# A minibinder against a Bordetella LprI-like domain

The target was a lysozyme inhibitor LprI-like N-terminal domain-containing protein from an unclassified Bordetella, possibly represented here by a single domain. The site combined a helical surface with an adjoining hairpin of strands.

Target sequence: MTGMACGATDARAAGCAKPRSAFDQVYCSGNMFSQTNHDLNTAYADLRKHMKPSQQEMLRKGQKAWIRKREEQCSIEKPDGYYVNLDCAVSLTQERLSFIKERERECKRGGCEDSQLGG

Starting binder, 63 residues: QDLSEEELSGGWLPVGFSGPSKGKSSISRISFLRRYYPDADDDEIEDLVDAANAFLLDEDDLD

Computed backbone of the complex, before any changes:
């Protein structure tokens, strides 16, 4: 860390745009994914705090379905191993994070809409 | 072995050997990754293991 300019997420995202090697790409995307996934889990837990049990269950089912979708879209099983596309994972997780955060804002404004919670 | 250099440069992370699908075999991830990235530091390998484990989150962990 070298101060406020380190705004770590933006600098890392920019670094991932032009990797020098296959390892640099995977490593950079992996760090971005770990952070974004953590942010998503935090946002998910925060959103649940604004919901009654029936809404929490709808959200949980939607989140489970989304996790399976991410696995299906961003991974592949081959005869010699199982592989994950971390750029795919980052992109999908960032989209879901935005979705969850917007749901929380709506709930805080008194508008937890059931129709959005499964998606 | 099956990934081309183009696929590796496309951000594909090796996670484990075949067996039951969906990456339940987290125990060997360090050894598996070292086959692909022999020059990476232990800390770098651990970071990749952490990313793989985060991606392979069990559905029951949402509660």
């Amino acid at each position: 860390m070298t101060g406020m300019a380190c705004g770590a997420t933006d600098a890392r995202a920019a670094g991932c745009a032009k990797p020098r090697s296959a390892f640099d790409q995977v490593y950079c995307s992996g760090n971005m994914f770990s952070q974004t996934n953590h942010d998503l889990n935090t946002a998910y837990a925060d959103l649940r705090k604004h919901m009654k049990p029936s809404q929490q269950e709808m959200l949980r089912k939607g989140q489970k379905a989304w996790i399976r979708k991410r696995e299906e879209q961003c991974s592949i099983e081959k005869p010699d191993g199982y592989y994950v596309n971390l750029d795919c994972a980052v992109s999908l997780t960032q989209e879901r994070l935005s979705f969850i955060k917007e749901r929380e804002r709506e709930c805080k404004r008194g508008g937890c809409e059931d129709s959005q919670l499964g998606g | 072995q099956d990934l081309s250099e183009e696929e590796l440069s496309g951000g594909w992370l090796p996670v484990g050997f075949s067996g039951p699908s969906k990456g339940k075999s987290s125990i060997s991830r360090i050894s598996f990754l070292r086959r692909y990235y022999p020059d990476a530091d232990d800390d770098e390998i651990e970071d990749l293991v952490d990313a793989a484990n985060a991606f392979l989150l069990d559905e029951d962990d949402l509660d």

The binder's strand, Trp12 to Gly16, paired with the target's hairpin at Tyr82 and Val84. Its long third helix ran from the target's Phe23 and Tyr27, past Phe33, to Arg60, Lys64 and Arg68. Every structure and every effect on binding described here came from computation, not experiment.

## The strand and its neighbours

The first trial put glycine in place of Ser9, glutamine in place of Gly16 and histidine in place of Glu59, and predicted binding was essentially unchanged. Gln16 kept the backbone hydrogen bond to the target's Tyr82 and added side-chain contact, while Gly9 only grazed the target's Ala22. His59 exchanged a salt bridge with the target's Arg68 for contact with Ile67. The starting design remained the running best.

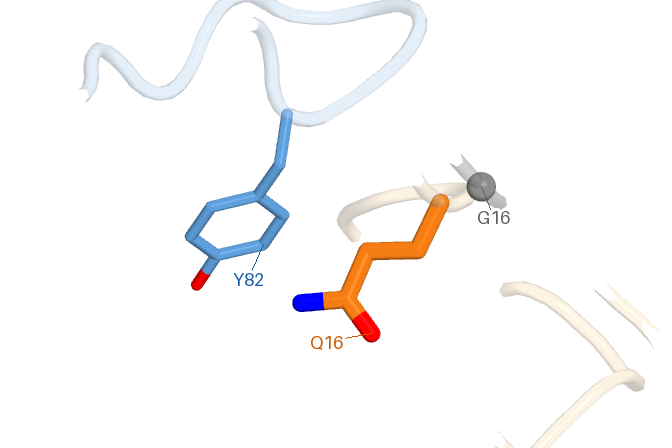
Glutamine in place of Gly16 by the target's Tyr82, with the old side chain gray, the new orange and target residues blue. Only one of the repeated predictions is pictured each time, with dashes for its possible hydrogen bonds; a bond that most other predictions lack is treated as absent in the text.

Proline in place of Val15, with valine in place of Ala51, was predicted to be harmless, though no improvement. Proline has no amide hydrogen to donate, and position 15 lost its backbone bond to the target's Tyr82, settling against Asp80, Gly81 and Tyr83. Val51 still rested on the target's Gly30.

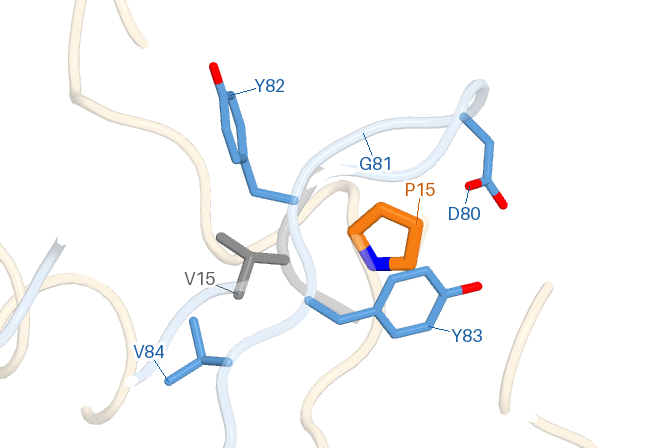
Proline in place of Val15, with the target's Asp80 through Val84.

Trial 3 combined proline in place of Val15, arginine in place of Ser21 and valine in place of Leu62, and was expected to hurt badly. The complex could not be modelled reliably, leaving no contacts to interpret. Since Pro15 had just been tolerated, the cause presumably lay in the other substitutions or the combination.

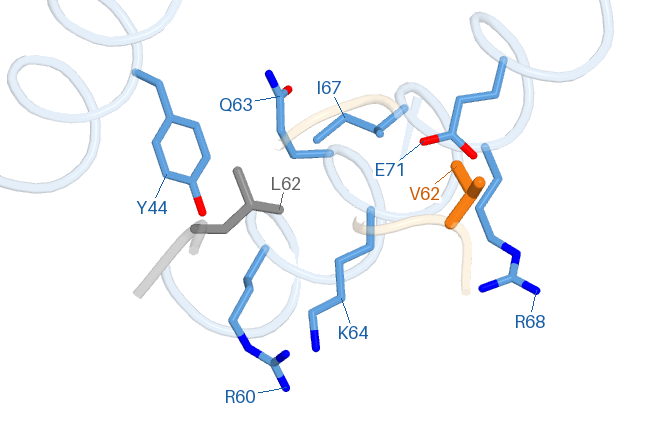
Valine in place of Leu62, overlaid on the earlier pose, near the target's Tyr44, Arg60, Gln63, Lys64 and Ile67.

Asparagine in place of Asp2, lysine in place of Val15 and histidine in place of Ser18 left predicted binding about level. Asn2 gave up both a hydrogen bond and a like-charge encounter with the target's Asp80. Lys15 retained the backbone bond to the target's Tyr82 but lost valine's packing, while His18 reached that tyrosine. Position 15 appeared fairly permissive.

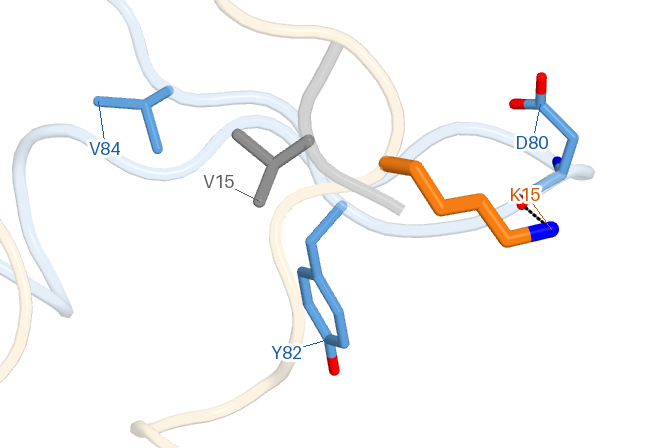
Lysine in place of Val15, with the target's Asp80, Tyr82 and Val84.

In trial 5, leucine in place of Ser18 and histidine in place of Asp47 were predicted to make little difference. Ser18 had no persistent contact to lose, and leucine leaned on the target's Tyr82. His47, also polar, reproduced aspartate's hydrogen bond and packing with the target's Tyr27. Nothing had yet displaced the starting design.

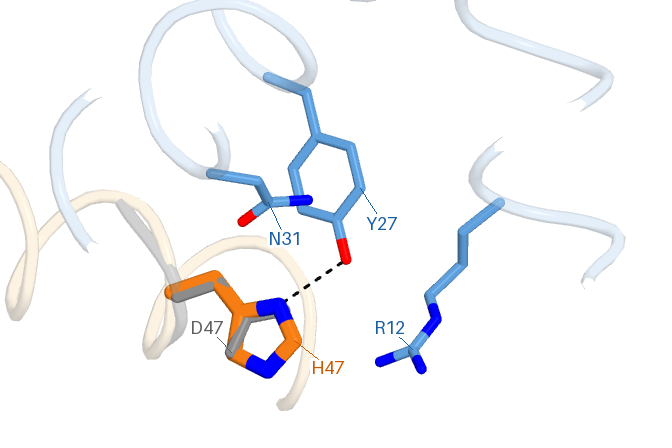
Histidine in place of Asp47, with the target's Arg12, Tyr27 and Asn31.

## The long helix and the hairpin

Alanine in place of Asp58, together with valine in place of Leu62, was predicted to be helpful, and this variant became the running best. Asp58 had made no lasting contact, whereas alanine met the target's Ile67, a natural partner for a methyl group. Val62 left Ile67 and reached the target's Tyr44, staying against Arg60, Gln63 and Lys64. A better nonpolar fit was plausible, although neither substitution could be credited alone. Valine at 62 was evidently not enough to explain trial 3.

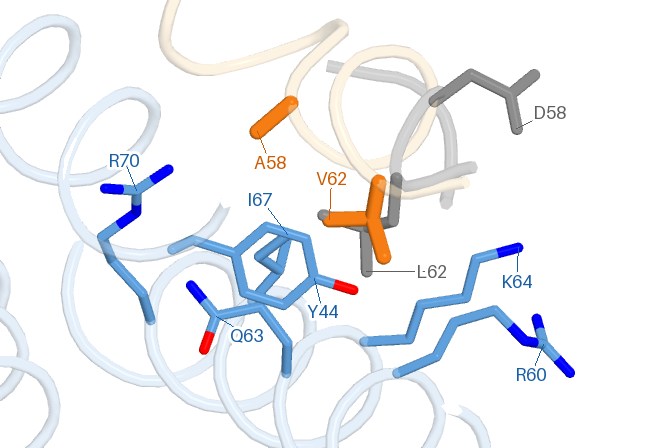
Valine in place of Leu62 and alanine in place of Asp58, with the target's Tyr44, Arg60, Gln63, Lys64, Ile67 and Arg70.

With serine in place of Gly11 and glycine in place of both Trp12 and Pro14, predicted binding was far weaker. No trustworthy complex emerged. Trp12 had covered the target's Ser75, Ile76 and Tyr83 through Asn85, and Pro14 had touched Tyr83. The glycines probably both removed that surface and made the strand floppier.

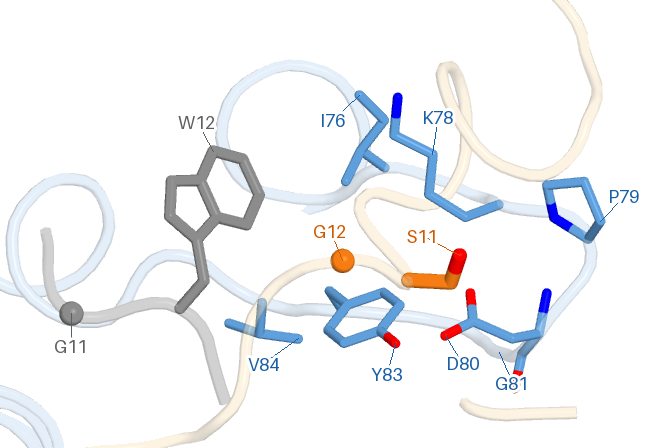
Glycine in place of Trp12 and serine in place of Gly11, overlaid on the earlier pose, with the target's Ile76, Lys78, Tyr83 and Val84.

Trial 8 introduced serine in place of Asp2, arginine in place of Glu44 and lysine in place of Leu56, and predicted binding was stronger. Leu56 had merely brushed the target's Glu71; lysine lay against it and formed a salt bridge. Arg44 kept glutamate's contacts with the target's Phe23 and Tyr27, and Ser2 touched the hairpin lightly. Each substitution made the binder less negative, which may have suited acidic patches on the target. The binder's Ser18 also now hydrogen-bonded to the backbone of the hairpin turn. All three substitutions were carried into the new running best.

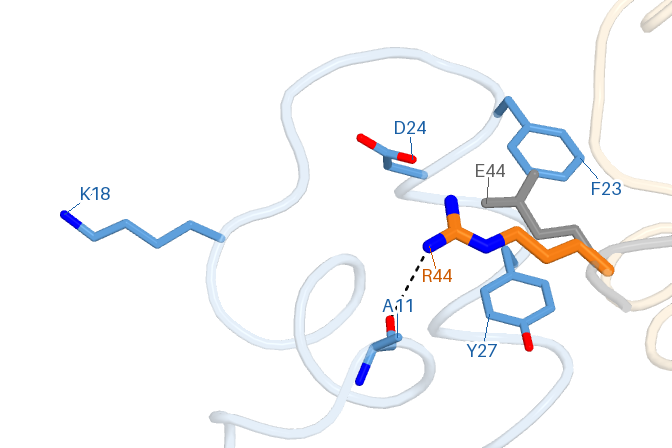
Arginine in place of Glu44, with the target's Ala11, Lys18, Phe23, Asp24 and Tyr27.

Serine in place of Trp12, paired with leucine in place of Ser18, was predicted to be very harmful. Ser12 retained none of the indole's contacts with the target's Ile76 and Tyr83 through Asn85. Leu18 traded hydrogen bonds to the target's turn, Lys78 through Gly81, for contact with Tyr82 and Tyr83. Trial 7 pointed toward the tryptophan, but Ser18 now had more to lose than in trial 5.

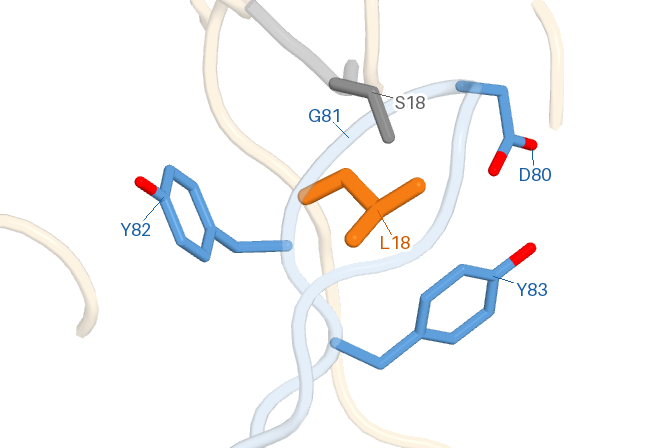
Leucine in place of Ser18, with the old binder overlaid on the new pose and the target's Asp80 through Tyr83.

## The loops and the helical face

Glutamine in place of both Gly10 and Asp63 was expected neither to help nor to hurt, and the running best stood. Gln10 lost a backbone bond to the target's Asn85. Gln63 exchanged salt bridges with the target's Arg60 and Lys64 for backbone hydrogen bonds to Tyr44 and Arg48, suggesting that the terminal side chain's charge was dispensable.

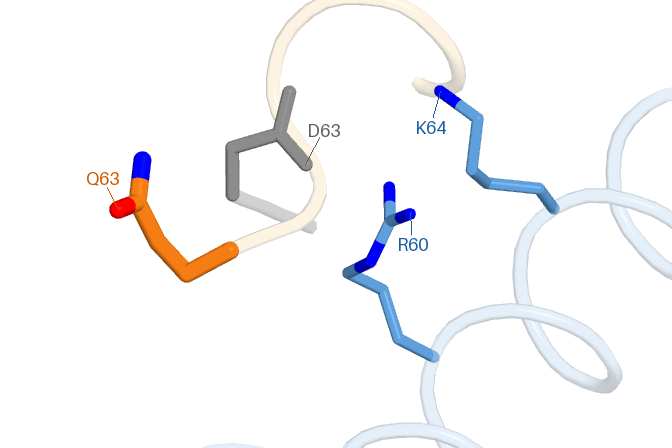
Glutamine in place of Asp63, with the target's Arg60 and Lys64.

Predicted binding fell sharply with glutamate in place of Lys24 and valine in place of Arg44. Lys24 had formed a salt bridge with the target's Glu71, which a glutamate could not do. Val44 still touched the target's Phe23 and Tyr27, but the binder's Ser18 lost bonds to the turn. Removing two positive charges and adding a negative one was a likely cause.

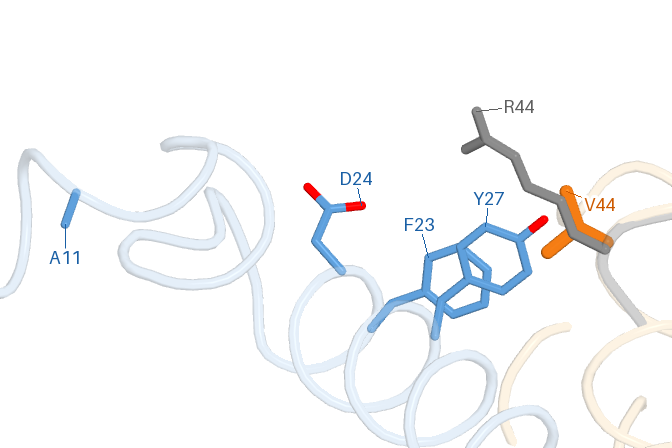
Valine in place of Arg44, with the target's Ala11, Phe23, Asp24 and Tyr27.

Trial 12 placed glycine at Leu13, leucine at Ala51 and threonine at Asp61, and was also predicted to be very harmful. Gly13 kept its backbone bond to the target's Val84 but lost the hydrophobic contacts with Val26 and Leu86. Leu51 extended to the target's Phe33 and Leu86, while Thr61 no longer bonded to Asn41. The pairing at position 13 seemed insufficient without the packing beside it, though crowding from Leu51 could have contributed.

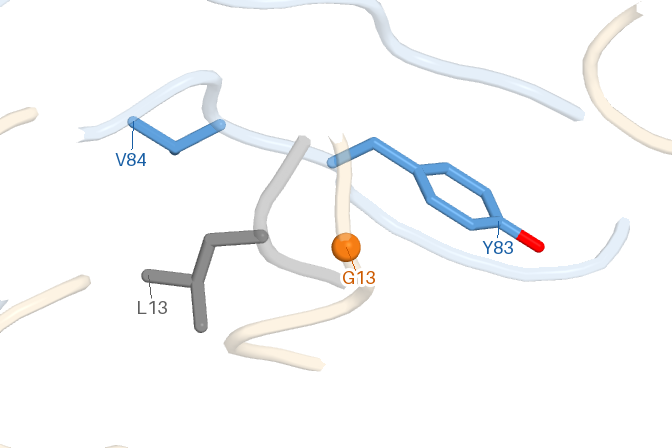
Glycine in place of Leu13, with the old binder overlaid on the new pose and the target's Tyr83 and Val84.

Alanine in place of Ser2, leucine in place of Ser18 and valine in place of Leu48 gave much weaker predicted binding. Ala2 remained peripheral, and Val48 kept leucine's partners, the target's Phe23, Val26 and Tyr27. The clearest change was Leu18 again abandoning the target's turn for Tyr82. That suggested the serine mattered once it engaged the turn, although the shorter Val48 may also have fitted less snugly.

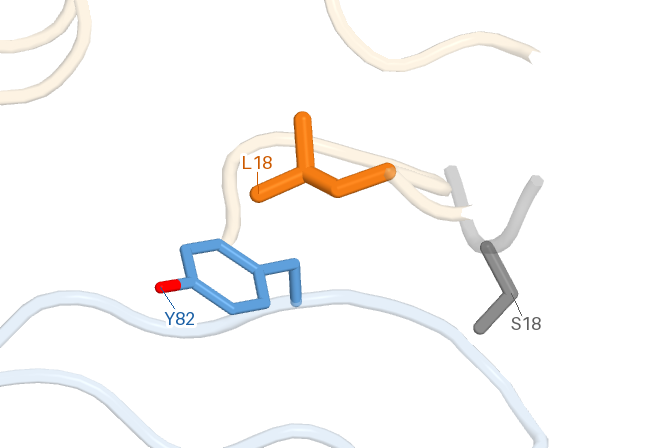
Leucine in place of Ser18, with the old binder overlaid on the new pose and the target's Tyr82.

Phenylalanine in place of Ser9, with alanine in place of Phe55, was expected to hurt. The Phe55 ring had sat among the target's Phe33, Arg70, Glu71, Cys74, Val84 and Ala89; alanine reached only Phe33 and Val84. Phe9 added contact with the target's Ser21, apparently too little to offset an underfilled pocket.

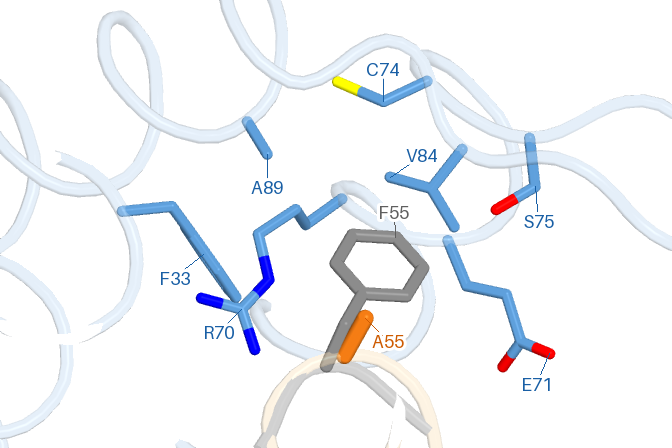
Alanine in place of Phe55, with the target's Phe33, Arg70, Glu71, Cys74, Ser75, Val84 and Ala89.

## The hairpin turn and the helical contacts

Trial 15 used isoleucine in place of Gly19 and glutamine in place of Phe32, and predicted binding was far weaker. Phe32 had lain against the target's Asp80, Gly81 and Tyr83, and neither new residue held a contact. The binder's Ser18 also lost bonds to the turn. Losing the ring, or glycine's conformational freedom, may have unsettled this region.

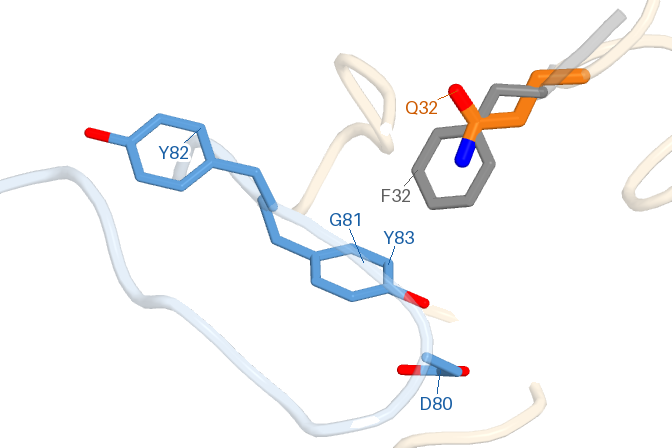
Glutamine in place of Phe32, with the target's Asp80 through Tyr83.

Alanine in place of Gly23, arginine in place of Phe32 and threonine in place of Asp47 were together predicted to be harmful. Arg32 formed a salt bridge with the target's Asp80 and hydrogen bonds to Tyr82 and Tyr83. However, Thr47 lost the hydrogen bond to the target's Tyr27, Ala23 made no lasting contact, and the binder's Ser18 lost part of its grip. The new polar contacts apparently did not compensate.

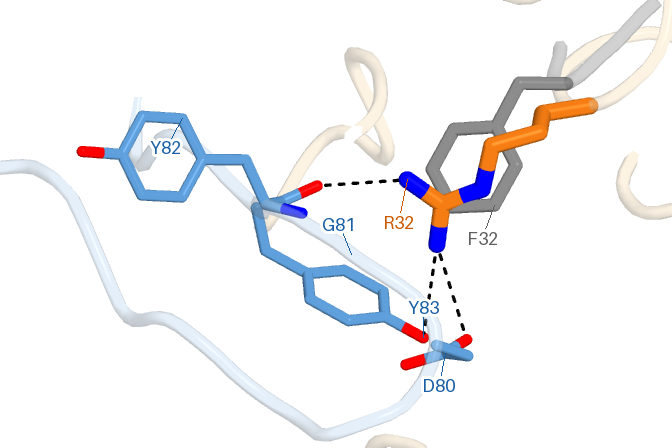
Arginine in place of Phe32, with the target's Asp80 through Tyr83.

A large loss of predicted binding followed asparagine in place of both Gly16 and Leu48, with glutamine in place of Asp61. Asn16 lost the backbone bond to the target's Tyr82, which glutamine had kept in the first trial, and Gln61 let go of the target's Asn41. Asn48 touched only the target's Val26, a polar amide probably being ill suited to the aromatic surface of Phe23 and Tyr27.

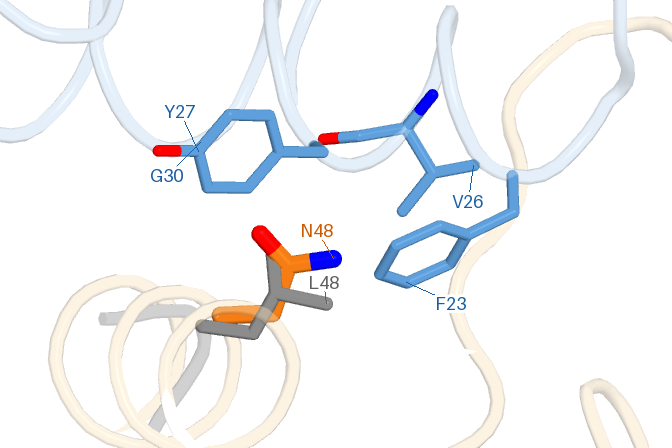
Asparagine in place of Leu48, with the target's Phe23, Val26, Tyr27 and Gly30.

Leucine in place of Phe32, with glutamate in place of Arg44, was expected to hurt. Leu32 did not hold the hairpin, so hydrophobicity alone seemed no substitute for the ring. Glu44 kept the contacts with the target's Phe23 and Tyr27, so any effect there was presumably electrostatic.

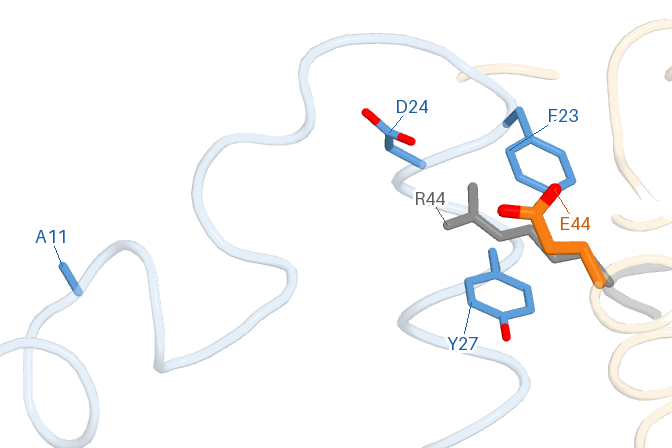
Glutamate in place of Arg44, with the target's Ala11, Phe23, Asp24 and Tyr27.

Trial 19 put leucine in place of Ala54, glutamine in place of Glu59 and methionine in place of Asp63, and was predicted to be very harmful. Gln59 lost the salt bridge to the target's Arg68, and Met63 those to Arg60 and Lys64, although similar losses had been tolerated separately in trials 1 and 10. Leu54 met the target's Ser34 and may have wedged the helix out of position, but the contacts did not settle the cause.

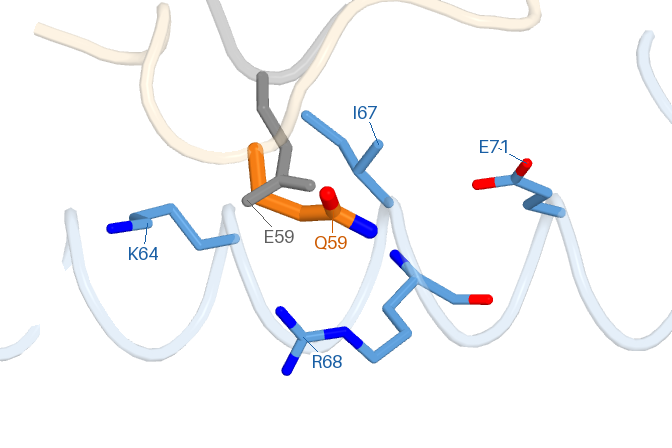
Glutamine in place of Glu59, with the target's Lys64, Ile67, Arg68 and Glu71.

## The whole interface

The overall best was the design from trial 8, carrying Ser2, Arg44, Lys56, Ala58 and Val62. Its complex was confidently modelled, and its predicted binding was far stronger than that of the starting design.

Final binder: QSLSEEELSGGWLPVGFSGPSKGKSSISRISFLRRYYPDADDDRIEDLVDAANAFKLAEDDVD

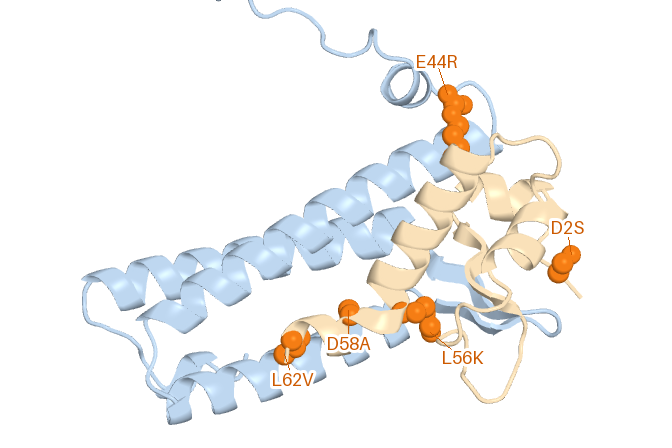
The final complex, with the target pale blue, the binder pale orange and side chains differing from the start as orange spheres.

Because substitutions came in groups, the preferences at individual positions remained inferences. The predictions favored a binder strand paired with the target's Tyr82 and Val84, backed by a large aromatic at 12 and a hydrophobic side chain at 13. At the hairpin turn, they favored a small hydrogen-bonding serine at 18 and phenylalanine at 32.

Along the binder's long helix, they favored leucine at 48 against the target's Phe23, Val26 and Tyr27, a hydrogen-bonding residue at 47, an aromatic filling the pocket at 55, and compact nonpolar residues at 54, 58 and 62. Lysines at 24 and 56 complemented the target's Glu71, while arginine at 44 and aspartate at 61 also belonged to the preferred pattern. Binder positions 15 and 63 looked more forgiving. The predictions argued against shrinking the hydrophobic anchors, making position 48 polar, or turning the binder's positive charges negative.